# Fitting a nanobody to a STAS domain

The surface this nanobody covers is mostly helical, with leucine, methionine and alanine side chains lying alongside arginines and short stretches of loop. It belongs to our target, a STAS domain-containing protein from Cerasicoccus.

Target sequence: MSTEHFTVQDLENGRLILLQGQLHAAACGSMNDDLLAVCEETDGPVTFDLGGVSFVASSFLRTVLTVNRAKARDAGFAIINVQPEVKKVFKMAGLWDALGMSKTN

Starting nanobody: QVQLQESGGGLVQAGGSLRLSCAASGSSISDAIVGWYRQAPGKQREFVAISFDGLELYAGSVKGRFTISRDNAKNTVYLQMNSLEPEDTAVYYCNVFIDLESYWGQGTQVTVSA

This is the structural model for those sequences.
Amino acid sequence: MSTEHFTVQDLENGRLILLQGQLHAAACGSMNDDLLAVCEETDGPVTFDLGGVSFVASSFLRTVLTVNRAKARDAGFAIINVQPEVKKVFKMAGLWDALGMSKTN
Amino acid sequence: QVQLQESGGGLVQAGGSLRLSCAASGSSISDAIVGWYRQAPGKQREFVAISFDGLELYAGSVKGRFTISRDNAKNTVYLQMNSLEPEDTAVYYCNVFIDLESYWGQGTQVTVSA
């Protein structure tokens, strides 16, 4: 599946989701259902690659927490390639430490 | 501007329970990421729990023993702490993240004796 804001890449085990652009509230509104559906249908681990993402709104952080609840215990969930300005948002929201993002960034 | 006031800390014996409260004023916390952090003497502040939109996340060391909750009508965040251990001794801070800004309370002391 591919949208304006993400592309899905199948791996031997799980999926890599390459997100891109500025993930402000409107972008999250248009992509959230599709993104969550991809994560739900994936039997293996899910990785978000934020290398193409220059901005995130609070609504994207909600999506991250939703996927983390669904995937982290059993299959796995990771976030990689976070840009410096986006890292600041994750840190200010408390999610950088809460999600162990230092391990993958 | 958001202002936060923690309460409910104190001295408790190991195995006991405490409930911390954090009253917010200046803005509604309904759309906020709310959380609890703690800092023991000589250590860096560490994550304890976060709540956002019905989703919750806990540090591994407190999972199963601590519960974060909120009452949006009272604009208040809670931390129920059960099965307390001496290692839980710290100053506990309430945190609210809203509109891309982070607000902190002054902290409340929790001391767990052996």
């Amino acid at each position: 599946m591919s949208t304006e804001h993400f592309t899905v890449q199948d791996l031997e085990n799980g999926r890599l989701i390459l997100l891109q652009g500025q993930l402000h509230a409107a972008a999250c509104g248009s992509m959230n259902d599709d993104l969550l559906a991809v994560c739900e249908e994936t039997d293996g681990p899910v990785t978000f690659d934020l290398g193409g993402v220059s901005f995130v709104a609070s609504s994207f952080l909600r999506t991250v927490l939703t996927v983390n609840r669904a995937k982290a215990r059993d299959a796995g969930f990771a976030i990689i390639n976070v840009q410096p300005e986006v890292k600041k948002v994750f840190k200010m929201a408390g999610l950088w430490d809460a999600l162990g993002m230092s391990k993958t960034n | 501007q958001v202002q936060l006031q923690e309460s409910g800390g104190g001295l408790v014996q190991a195995g006991g329970s405490l409930r911390l409260s954090c009253a917010a004023s200046g803005s509604s916390i309904s759309d906020a990421i709310v959380g609890w952090y703690r800092q023991a003497p000589g250590k860096q502040r560490e994550f304890v729990a976060i709540s956002f939109d019905g989703l919750e996340l806990y540090a591994g060391s407190v999972k199963g023993r601590f519960t974060i909750s909120r009452d949006n009508a009272k604009n208040t965040v809670y931390l129920q702490m059960n099965s307390l251990e001496p290692e839980d001794t710290a100053v506990y801070y309430c945190n609210v993240f809203i509109d891309l800004e982070s607000y902190w309370g002054q902290g409340t002391q929790v001391t767990v004796s052996a």

Every structure here is computed, and every effect on binding is a prediction rather than a measurement. Residues are numbered sequentially along each chain, without an antibody numbering scheme. All mutations are in the binder, whose recognition loops are called CDRs, and each design is built from and compared with the best design so far.

## Design 1: G54D

Q: G54, in CDR2, only grazes the target's R69. What happens if it becomes aspartate?

A: G54D is predicted to improve binding greatly. D54 forms a salt bridge with the target's R69, and supplying a negative partner for that arginine probably explains the gain. The mutation is carried forward.

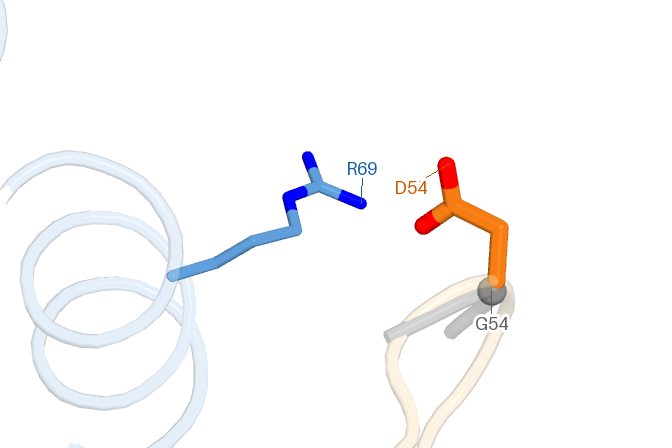
G54D beside the target's R69, with the old residue in gray, the new side chain in orange and target residues in blue. In every panel, a dashed line is a polar contact in that particular model; a bond that most other predictions lack is treated as absent in the text.

## Design 2: F97M and S102I

Q: In CDR3, F97 rests against the target's M92 and A93, while S102 touches M92 and hydrogen-bonds to its backbone. How do methionine at 97 and isoleucine at 102 fare?

A: The pair is predicted to be very harmful and is dropped. No reliable bound arrangement emerges, so there are no new contacts to inspect. Losing the flat ring or crowding position 102 could be responsible.

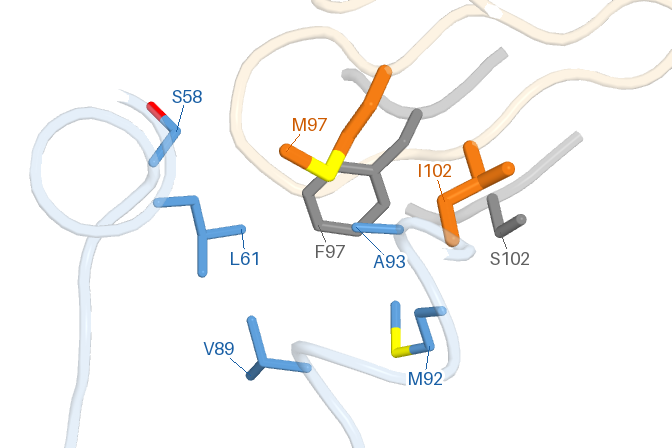
F97M and S102I, with the target's V89, M92 and A93.

## Design 3: L57S and L100T

Q: L57 in CDR2 touches the target's A98 and L99, and L100 in CDR3 touches the target's F55. What if they become serine and threonine, respectively?

A: By the model, this design is far less likely to bind, and it cannot be placed with confidence. Smaller, polar side chains may bury too little hydrophobic surface, though neither mutation can be singled out. Both leucines stay.

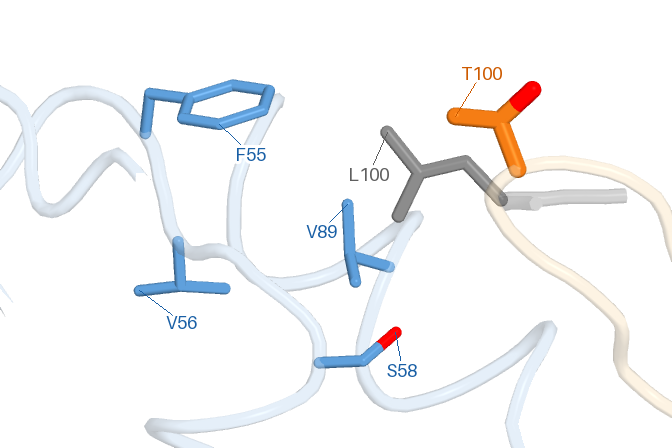
L100T overlaid on the earlier design's pose, near the target's F55 and V89.

## Design 4: S102A

Q: The binder's S102 hydrogen-bonds to the backbone of the target's M92. What follows when alanine removes its hydroxyl?

A: The mutation is predicted to be harmless, but offers no advantage and is not kept. A102 still touches the target's M92 without the hydrogen bond, which suggests that the bond adds little.

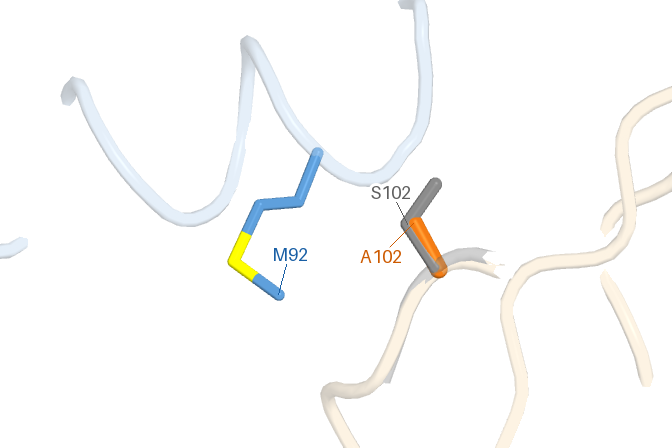
S102A next to the target's M92.

## Design 5: L55I and L57M

Q: In CDR2, L55 lies against the target's L65, T66 and R69, and L57 against its A98 and L99. What do isoleucine at 55 and methionine at 57 do?

A: Predicted binding hardly moves, and neither is adopted. Both keep the same partners, so one hydrophobic side chain seems to stand in for another. The binder's D54 gains a backbone hydrogen bond to the target's R69, with no evident net benefit.

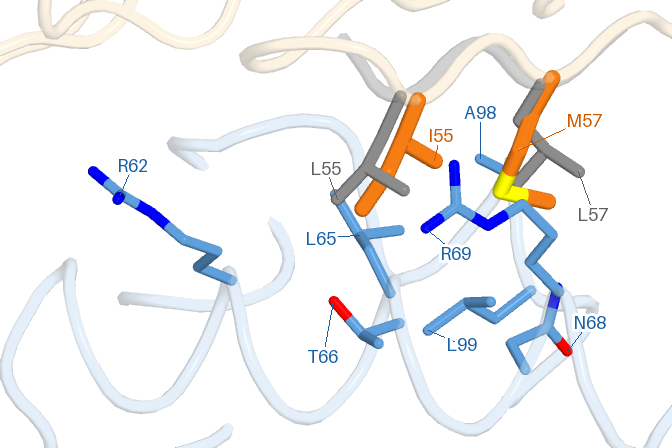
L55I and L57M among the target's L65, T66, R69, A98 and L99.

## Design 6: L55I and S102T

Q: Suppose L55I, facing the target's L65, T66 and R69, is paired instead with S102T, facing its M92. How does that compare?

A: It scores about level with the best design so far, which stands. I55 loses contact with the target's R69 but retains L65 and T66, while T102 preserves serine's contacts. Both swaps conserve the original chemistry, which may be why little changes.

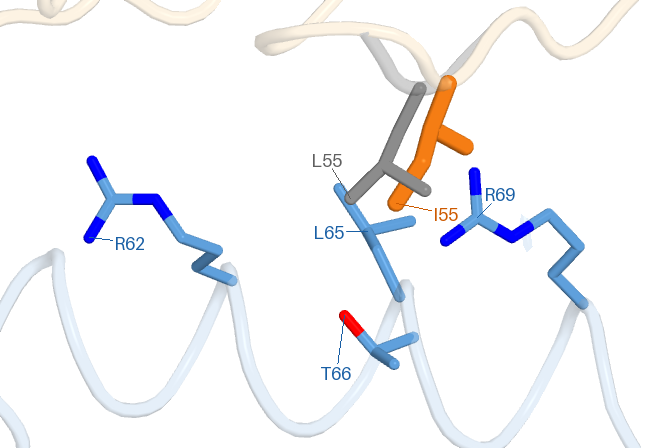
L55I with the target's R62, L65, T66 and R69.

## Design 7: L55F and F97E

Q: Now L55, against the target's L65, T66 and R69, becomes phenylalanine, and the binder's F97, against the target's M92 and A93, becomes glutamate. What would you expect?

A: Together they are predicted to impair binding severely, and both are discarded. The model finds no convincing complex. Placing a charge against nonpolar side chains is a plausible cause, because it must shed water without gaining a partner, but L55F is not tested separately.

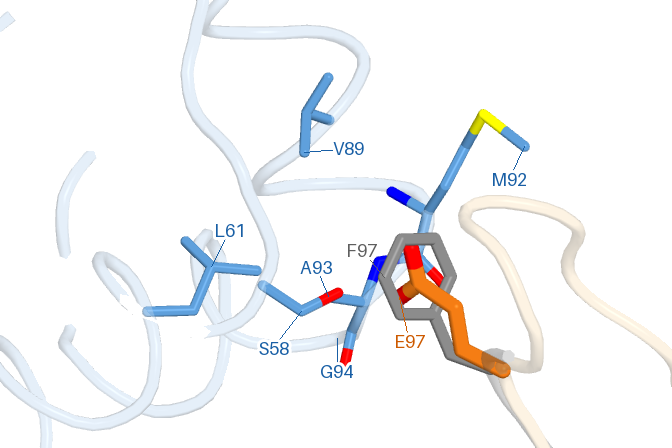
F97E superimposed on the earlier design's pose, with the target's M92, A93 and G94.

## Design 8: I50L and F52M

Q: In CDR2, I50 just brushes the target's L95 and A98, and F52 leans on its R62 and L65. What comes of leucine at 50 and methionine at 52?

A: The combination is predicted to be helpful and becomes the best design so far. L50 settles against the target's G94, L95 and A98, while M52 keeps the ring's partners. Leucine branches farther from the backbone than isoleucine, and methionine is flexible, so the fit may be closer. The credit belongs to the pair.

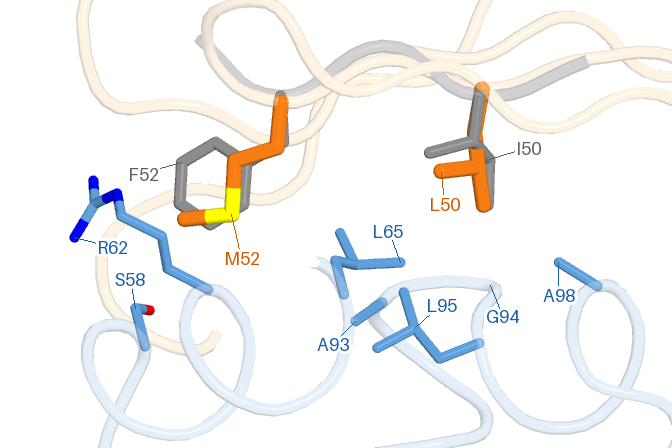
I50L and F52M facing the target's R62, L65, G94, L95 and A98.

## Design 9: L57V and L100M

Q: The binder's L57 now touches the target's L65, A98 and L99, and its L100 touches the target's F55. How about valine at 57 and methionine at 100?

A: The model makes this design more likely to bind, and both mutations are carried forward. V57 touches only the target's A98, M100 shifts to the target's V89, and the binder's framework residue F47 picks up the target's D97. The interface may sit more comfortably, but these contacts do not clearly explain the gain.

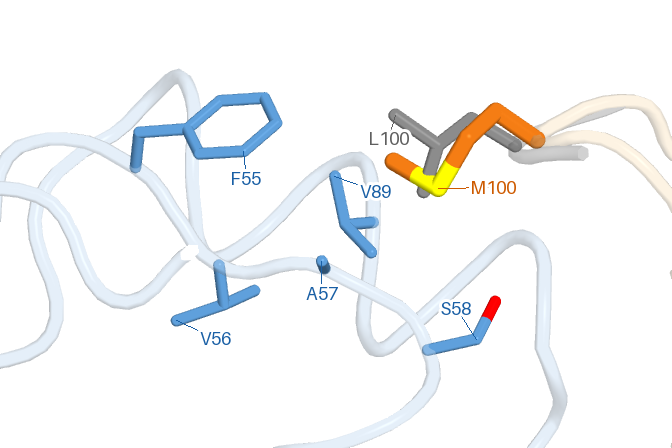
L100M with the target's F55, A57 and V89.

## Design 10: M52I and S102A

Q: The binder's M52 meets the target's R62 and L65, and its S102 meets the target's M92. What if they become isoleucine and alanine, respectively?

A: This design scores far below the best design so far and is set aside. A102 still touches the target's M92, but I52 keeps only R62. The binder's L50 also loses the target's L65 and L95, and D54 loses its salt bridge. Since S102A was neutral earlier, the likelier cause is isoleucine, whose branch near the backbone may unseat CDR2.

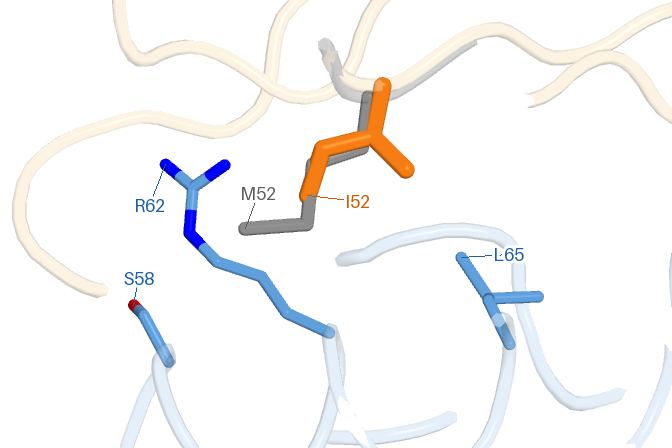
M52I beside the target's S58, R62 and L65.

## Design 11: L55E

Q: The binder's L55 contacts the target's L65, T66 and positively charged R69. What does glutamate do here?

A: L55E is predicted to impair binding, so leucine stays. E55 forms a salt bridge with the target's R69 and still touches L65, but loses T66, while the binder's M100 gains the target's A57. With D54 already serving that arginine, another acid may not repay the loss of hydrophobic packing.

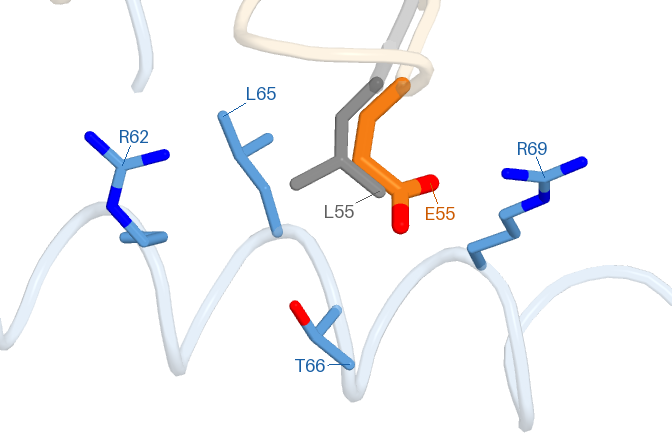
L55E near the target's L65, T66 and R69.

## Design 12: L55G

Q: And if glycine replaces L55, removing the side chain that lies along the target's L65, T66 and R69?

A: The predicted harm is large, and the mutation is rejected. G55 scarcely reaches the target's R69, and the binder's L50 loses the target's L95. D54 gains a backbone hydrogen bond to that same arginine, apparently too little to offset the lost packing.

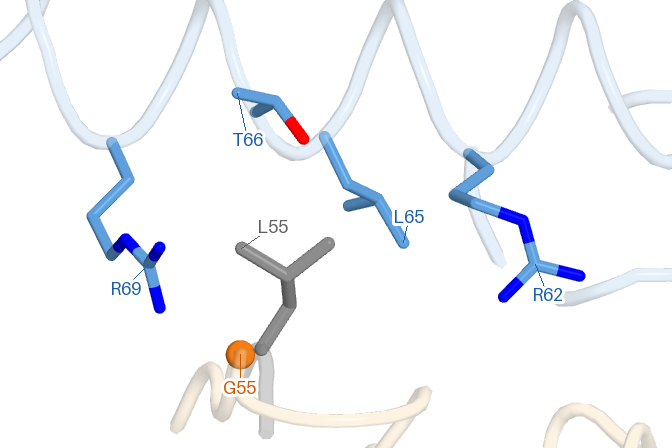
L55G with the target's L65, T66 and R69.

## Design 13: M52R

Q: The binder's M52 sits against the target's R62 and L65. How does arginine, another long, flexible side chain, fare?

A: Binding becomes far less likely by the model, which yields no trustworthy placement. Repulsion from the target's R62 and a charge beside its nonpolar L65 are reasonable suspects. Methionine stays.

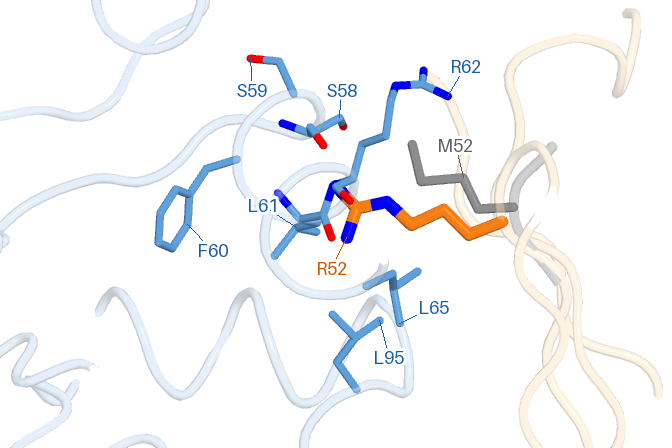
M52R laid over the earlier design's pose, near the target's L61, R62 and L65.

## Design 14: L55Y

Q: What if L55, on the target's L65, T66 and R69, gives way to the larger, aromatic tyrosine?

A: The swap is predicted to be harmless, though no better, and is not kept. Y55 touches the target's L65, N68 and R69, hydrogen-bonding to N68 and the backbone of R69. Its ring probably replaces leucine's nonpolar surface.

Changes elsewhere may cancel out. The binder's I33 moves from the target's L61 to L65, its F97 gains the target's L61, and its L50 loses the target's L95. The binder's D31 adds a backbone hydrogen bond to the target's R62.

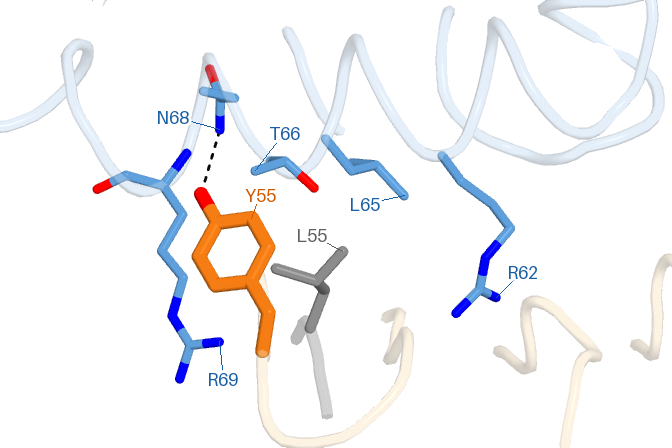
L55Y alongside the target's L65, N68 and R69.

## Design 15: S102A

Q: S102 still hydrogen-bonds to the backbone of the target's M92. What does alanine alone do in the present background?

A: Predicted binding is essentially unchanged, and serine is retained. A102 again touches the target's M92 without the hydrogen bond. This strengthens the inference that M52I causes the drop in design 10.

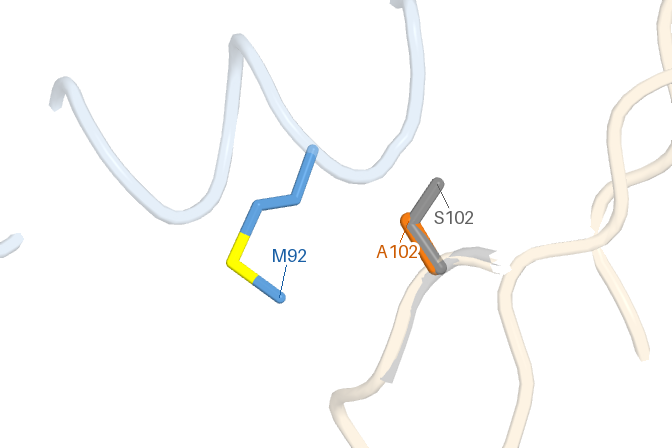
S102A against the target's M92.

## Design 16: L55G and V57G

Q: The binder's L55 covers the target's L65, T66 and R69, and its V57 touches the target's A98. What if both become glycine?

A: The result scores far below the best design so far, has no dependable bound arrangement, and is dropped. Lost packing and a looser loop are likely reasons. L55G alone is already predicted to be very harmful, so the share of V57G is unknown.

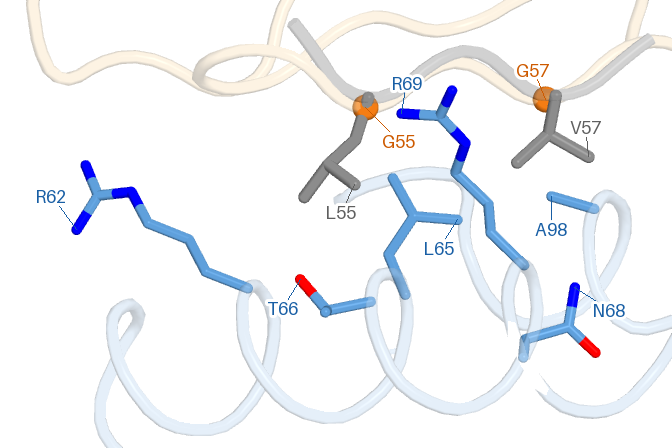
L55G and V57G with the target's L65, T66, R69 and A98.

## The resulting nanobody

The best overall is design 9, which carries I50L, F52M, G54D, L57V and L100M. It scores far above the starting nanobody, and its interface is predicted with confidence.

Final sequence: QVQLQESGGGLVQAGGSLRLSCAASGSSISDAIVGWYRQAPGKQREFVALSMDDLEVYAGSVKGRFTISRDNAKNTVYLQMNSLEPEDTAVYYCNVFIDMESYWGQGTQVTVSA

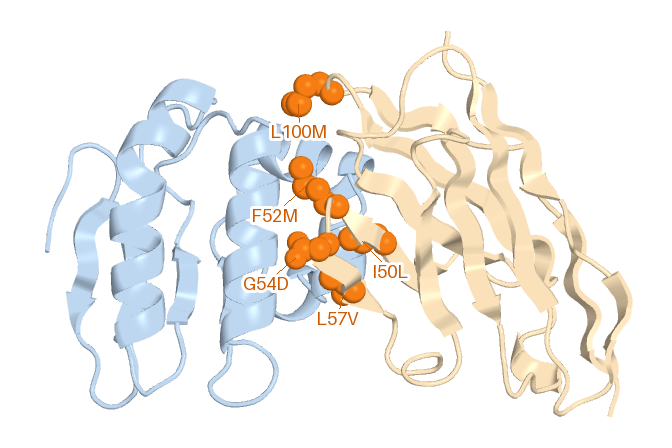
The whole final complex, with the target in pale blue, the binder in pale orange and side chains that differ from the start as orange spheres.

## What this target wants from a binder

The predictions favor a CDR2 that combines hydrophobic packing with well-placed acids. The binder's L50, M52 and L55 gather around the target's L65, while its D53 and D54 pair with the target's R62 and R69, respectively. Aspartate at 54 is the clearest single gain. Position 55 favors a sizeable, largely nonpolar side chain, with leucine, isoleucine and tyrosine all accommodated.

Around this core, the binder's I33 meets the target's L61, and its F47 and V57 meet the target's A98. In CDR3, aromatic F97 covers the target's M92 and A93, and M100 reaches the target's V89. Hydrophobic residues appear preferable at binder positions 57, 97 and 100, although that evidence comes only from paired mutations. Position 102 accepts small residues with or without a hydroxyl.

The predictions argue against arginine or isoleucine at binder position 52, and against glycine or glutamate at 55. On this surface, they favor a salt bridge that adds to the hydrophobic packing over one that replaces it.